The binder covers a patch of helix, strand and loop on an Asp23/Gls24 family envelope stress response protein from Rubrobacteraceae, possibly a single domain of it. The binder is an antibody Fv, with its heavy chain (HC) and light chain (LC) each numbered sequentially. Every structure and effect on binding described here is computed, and none is measured.

Target: MAGELLQLARAASRAALAVEGVAALGTGRFAEAATYEGGEKVTGVVVKDGEVEVHVILSYPLPKPVPQIAGEVAERVSSDTGGRRATVVVEDLEVER

Starting design: VH: EVQLVESGGGLVQPKGSLKLSCAASGFTFSDYIMNWVRQAPGKGLEWVARIYRKRNDYVTYYADSVKDRFTISRDDSQSMLYLQMNNLKTEDTAMYYCVRRNYDYWGQGTSVTVSS VL: DIQMTQSPASLSASVGETVTITCRASGNIYNGLAWFQQKQGKSPQLLVYNVNNLADGVPSRFSGSGSGTQYSLKINSLQPEDFGSYYCQHVRNVPTTFGGGTKLEIK

Residues marked HC or LC belong to the antibody, and all others to the target. At the outset, HC CDR-H2 lies along L17, A23, A24 and E94, while the LC reaches A18, E20 and the helix bearing E72. Each candidate is compared with the baseline, the best design so far.

What does HC R55→Y do in CDR-H2? Predicted affinity decreases sharply. The arginine lies against A24 and forms a salt bridge with E94, whereas the tyrosine candidate cannot be placed reliably on the target. Losing the charge is a plausible cause, though there are no dependable new contacts to check.

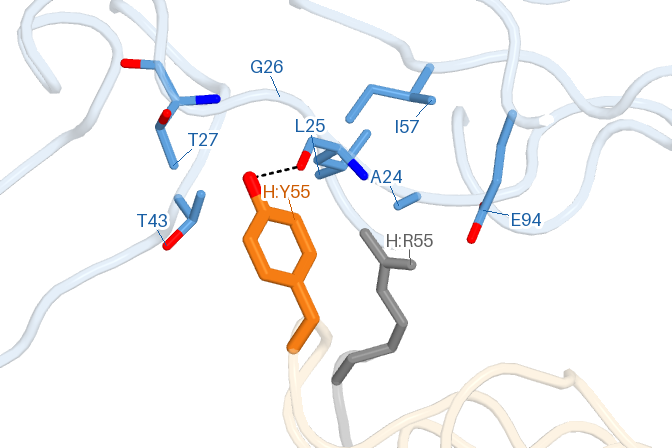
HC R55→Y near target A24 and E94, with the old side chain gray, the new one orange and target residues blue. The close-ups each come from a single predicted structure, whose polar contacts are dashed; only those that persist from model to model count as bonds in the text.

How does HC Y52→R fare in the same loop? It is predicted to bind better and becomes the baseline. Tyrosine touches L17 and hydrogen-bonds to its backbone. Arginine does both, and adds hydrogen bonds to the backbone of V22 and A23 and a salt bridge with E96. Its guanidinium group seems well suited to backbone carbonyls beside an acid. Nearby, HC R53 gives up its bond to A23 and pairs with E96, while HC Y61 gains contacts with L17 and A18. HC D31 loses touch with R97.

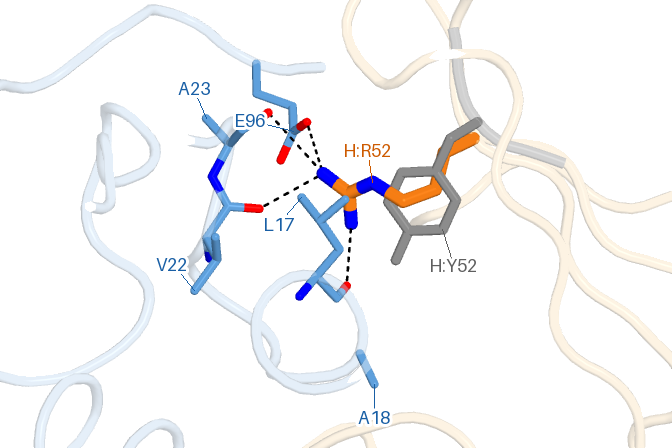
HC Y52→R with target L17, V22, A23 and E96.

What about HC R101→I in CDR-H3? The result is a large predicted loss. In the baseline, this arginine forms salt bridges with E20 and E96 and hydrogen-bonds to the backbone of E96 and R97. An isoleucine side chain can do neither, which may be why the model finds no trustworthy complex.

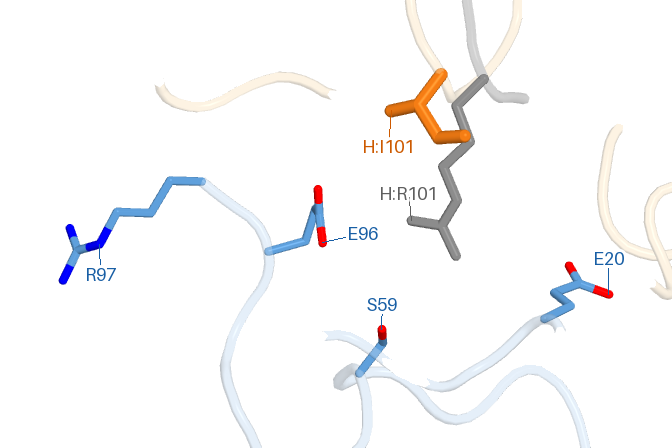
HC R101→I with target E20, E96 and R97.

And LC V91→K, in CDR-L3? Predicted affinity increases, and the lysine joins HC R52 in the baseline. Both valine and lysine only graze E20, so the contacts do not explain the gain. Longer-range attraction to this acidic surface is one possibility.

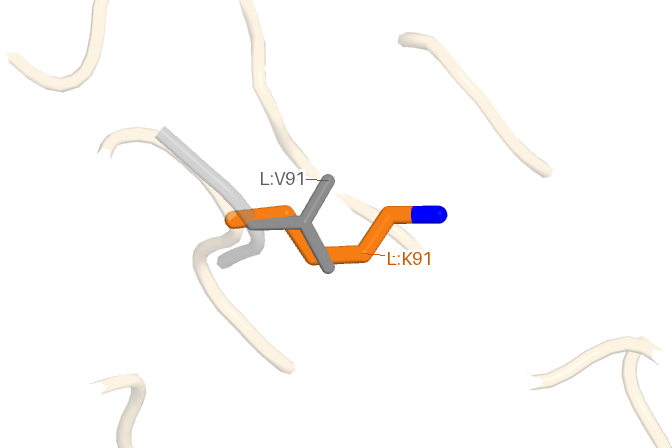
LC V91→K, with no target residue near enough to be drawn.

What follows from HC R52→L? This candidate is predicted to bind far worse. Leucine still rests against L17, but the backbone hydrogen bonds and the bridge to E96 disappear. So do the salt bridges from HC R50 to E20 and from HC R53 to E96. Hydrophobic contact alone appears insufficient here.

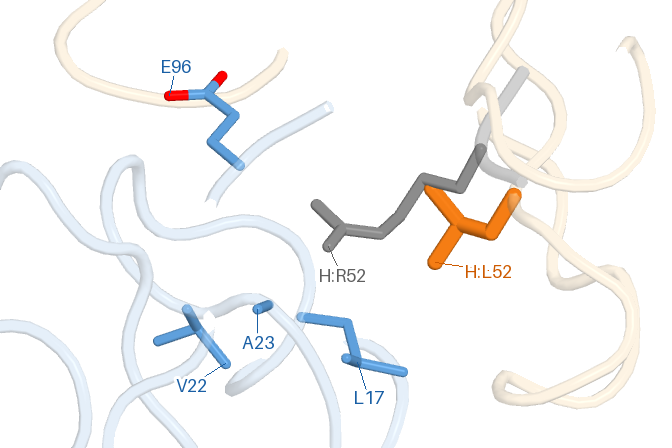
HC R52→L with target L17, V22, A23 and E96.

How does CDR-H2 respond to HC N56→P? Predicted affinity falls steeply. Asparagine touches L17 and hydrogen-bonds to the backbone of A23, and proline retains only the L17 contact. Proline has no hydrogen-bond donor, and its ring may also strain the loop.

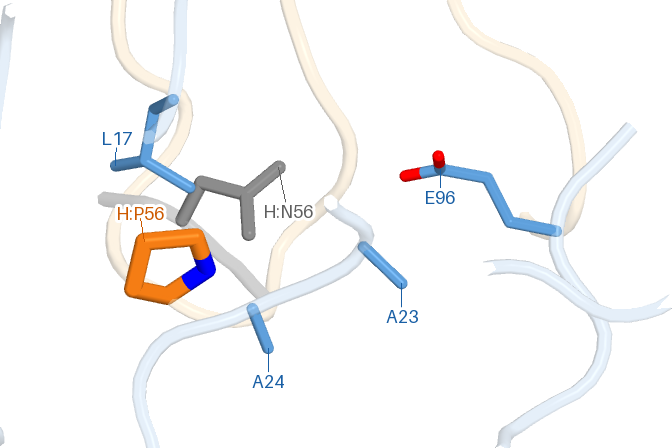
HC N56→P with target L17, A23 and A24.

What happens with HC R101→M? It brings a large predicted loss. Methionine lies against E96 and R97, but forms none of arginine's salt bridges or hydrogen bonds, and HC R50 also loses E20. Taken with isoleucine, this suggests that the position needs charge and hydrogen-bond donors, which a long flexible chain cannot replace.

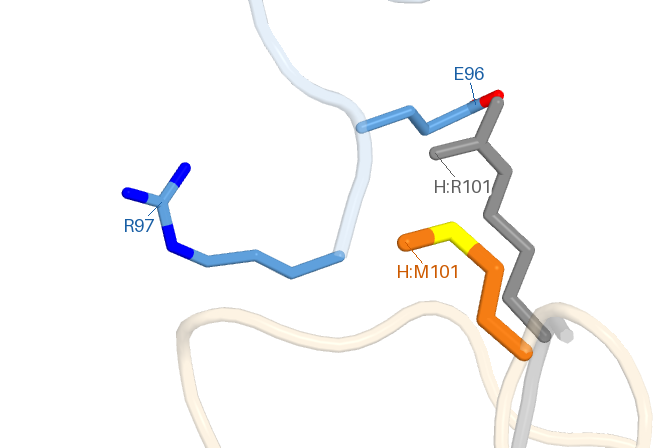
HC R101→M with target E96 and R97, the old binder laid onto the new pose.

Where does HC R53→M lead? The candidate is predicted to bind worse. This CDR-H2 arginine pairs with E94 and E96, while methionine makes no consistent contact with the target. HC R50 and HC R52 lose their salt bridges as well, hinting that these neighboring arginines support one another.

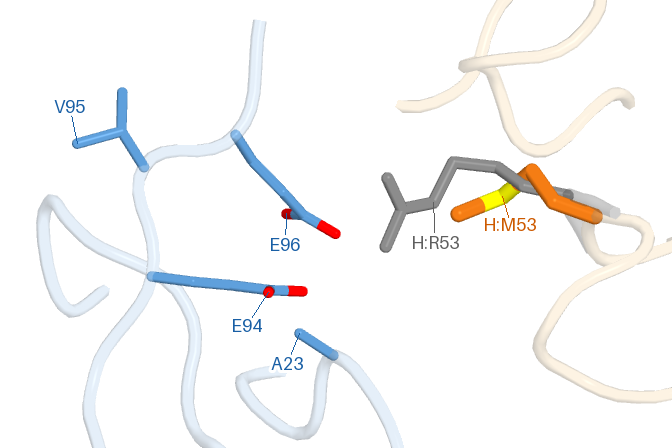
HC R53→M with target E94 and E96.

What does LC V94→L do in CDR-L3? Predicted affinity decreases. Valine nestles against A18, and its main chain hydrogen-bonds to R76 and to the backbone of A18. Leucine only brushes those residues. The longer side chain probably keeps the loop from approaching closely enough for its main chain to bond.

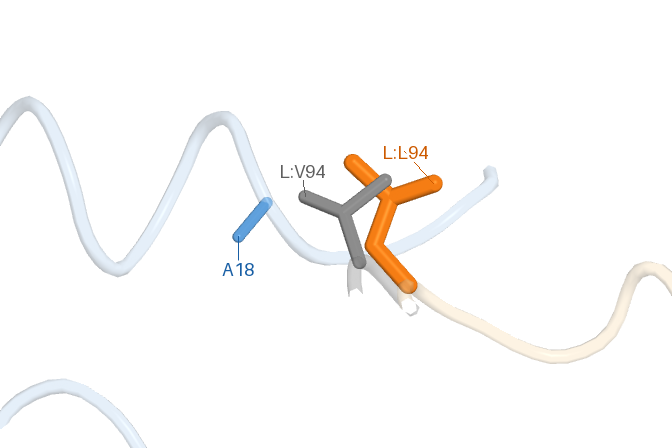
LC V94→L beside target A18.

How about LC Y30→N in CDR-L1? Predicted binding is essentially unchanged, so the baseline keeps tyrosine. Both side chains lie against Q68 and E72, and asparagine adds a hydrogen bond to E72. The ring seems dispensable, and the new bond may merely offset the smaller contact surface.

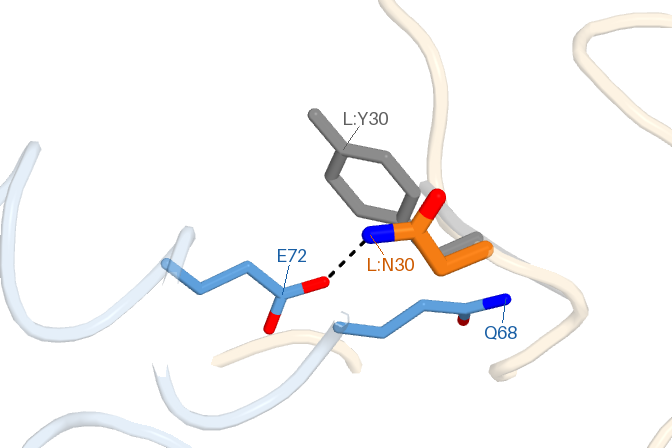
LC Y30→N with target Q68 and E72.

What comes of HC R52→P? Predicted affinity drops sharply, and no reliable arrangement of the complex emerges. Proline cannot supply arginine's bonds to L17, V22, A23 and E96, and it may distort CDR-H2 as well.

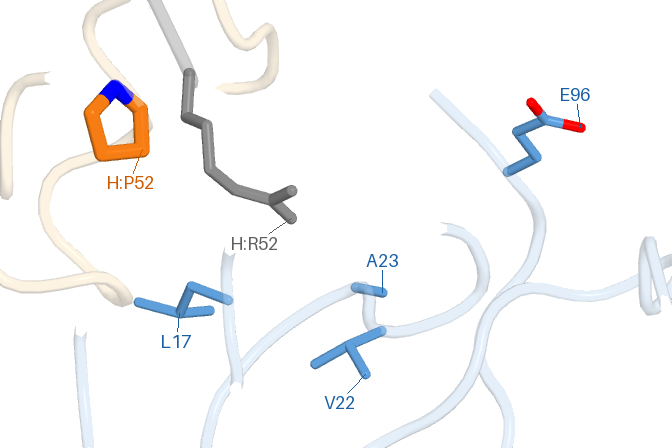
HC R52→P with target L17, V22, A23 and E96.

What is the effect of HC N56→W? The candidate is predicted to bind far worse, and its position on the target is uncertain. The large indole may not fit where asparagine meets L17 and bonds to A23. Together with proline, it points toward a need for a compact polar residue.

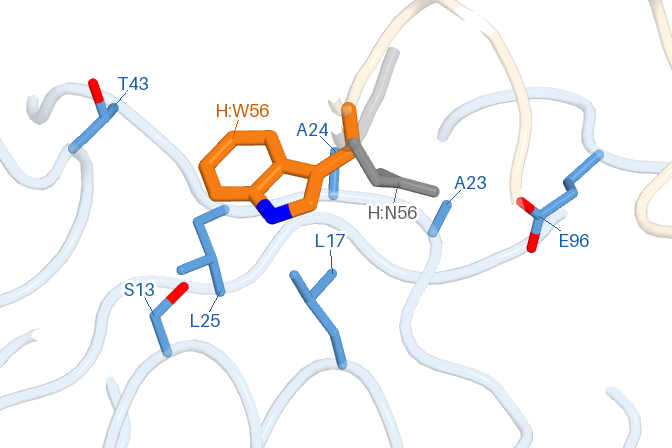
HC N56→W with target L17, A23, A24 and L25.

And HC R52→F? The predicted loss is large. Like leucine, phenylalanine keeps the L17 contact and gives up all of arginine's polar bonds, while HC R53 loses E96. New contacts elsewhere, including a hydrogen bond from HC R101 to the backbone of V22, do not compensate. Arginine's advantage over every alternative tried here probably lies in reaching both the target backbone and E96.

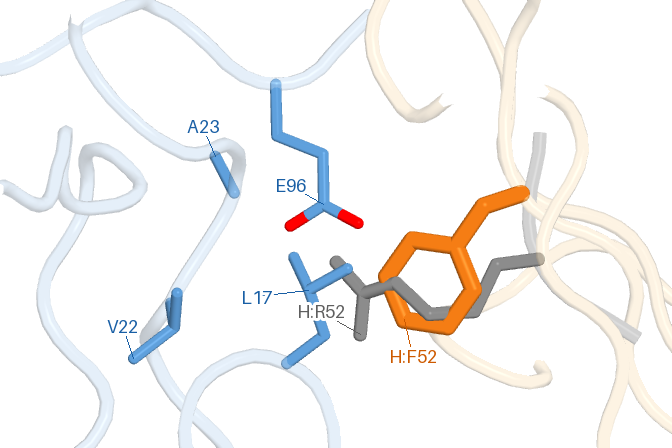
HC R52→F with target L17, V22, A23 and E96.

How does HC R53→Y compare? Predicted affinity decreases greatly. Tyrosine hydrogen-bonds to E96 and the backbone of A23, but arginine's salt bridges with E94 and E96 are gone. HC R52 also loses its bridge to E96, and HC R101 its bridge to E20. Neutral hydrogen bonds seem a poor exchange for charge pairing here.

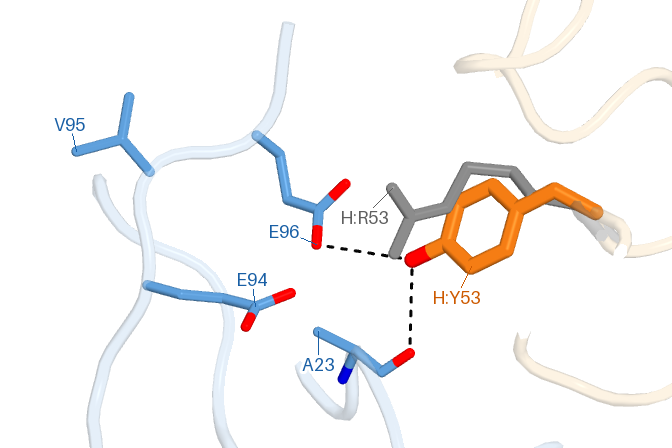
HC R53→Y with target A23, E94 and E96.

What about HC R53→W? This substitution gives a large predicted loss. Tryptophan makes only glancing contact with A23 in place of the bridges to E94 and E96, and HC R52 again loses its bridge to E96. All the replacements tried here remove the charge. The aromatic ones fare worse than methionine, perhaps because rigid rings are harder to accommodate.

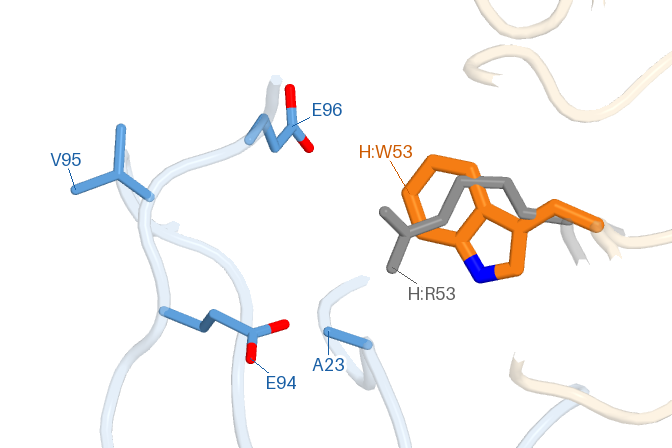
HC R53→W with target A23, E94 and E96.

What does HC R50→Q do in CDR-H2? The candidate is predicted to bind much worse. Arginine forms a salt bridge with E20, whereas glutamine has no lasting contact with the target. HC R52 also loses its bonds to V22, A23 and E96, so the E20 bridge may help hold the loop in register.

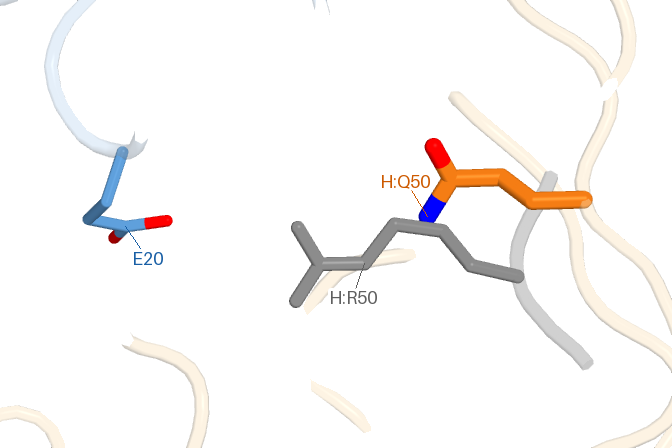
HC R50→Q with target E20.

And how does HC R50→N fare? Predicted affinity again falls steeply. Asparagine makes no stable contact in place of the E20 bridge, and HC R52 loses its bonds to V22 and A23 and its packing against L17. Both amides are neutral and shorter than arginine, so charge and reach could each matter.

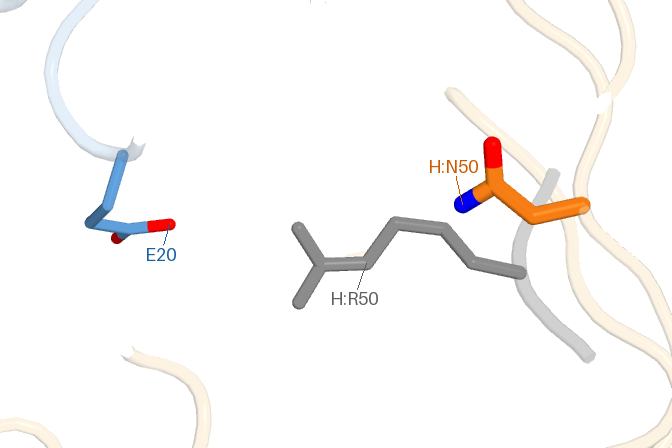
HC R50→N with target E20.

What happens with HC Y32→L in CDR-H1? It is predicted to bind worse. Tyrosine rests against R97, which leucine scarcely reaches, and a flat ring probably makes the better partner for an arginine. Elsewhere, LC R92 loses its salt bridge with E75 and comes close to the like-charged K64.

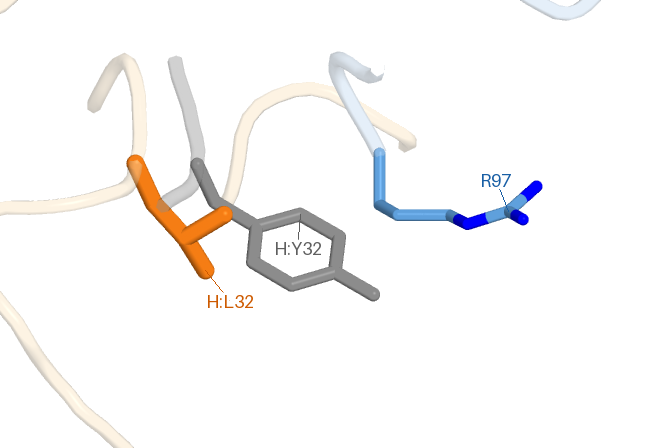
HC Y32→L beside target R97.

The best design overall carries HC Y52→R/LC V91→K. It is predicted to bind far better than the starting design, and its interface is modelled with confidence.

Final design: VH: EVQLVESGGGLVQPKGSLKLSCAASGFTFSDYIMNWVRQAPGKGLEWVARIRRKRNDYVTYYADSVKDRFTISRDDSQSMLYLQMNNLKTEDTAMYYCVRRNYDYWGQGTSVTVSS VL: DIQMTQSPASLSASVGETVTITCRASGNIYNGLAWFQQKQGKSPQLLVYNVNNLADGVPSRFSGSGSGTQYSLKINSLQPEDFGSYYCQHKRNVPTTFGGGTKLEIK

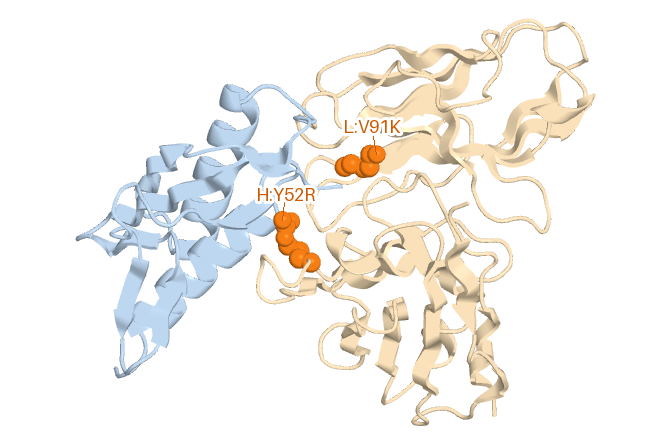
The whole final complex, with the target pale blue, the binder pale orange and side chains that differ from the start as orange spheres.

What, then, does this target want from a binder? Above all, the predictions favor long, positively charged side chains facing E20, E94 and E96: arginines at HC 50, 52, 53, 55 and 101, with HC R52 and HC R101 also bonding to the target backbone. Around them, they favor a compact polar residue at HC 56, an aromatic ring at HC 32, small valine at LC 94 and, for less clear reasons, lysine at LC 91. LC 30 accepts either tyrosine or asparagine. HC T60, HC Y61 and LC R92 also contact the target but remain untested. The predictions argue against neutral replacements for those HC arginines, proline at HC 52 or 56, and extra bulk at HC 56 or LC 94.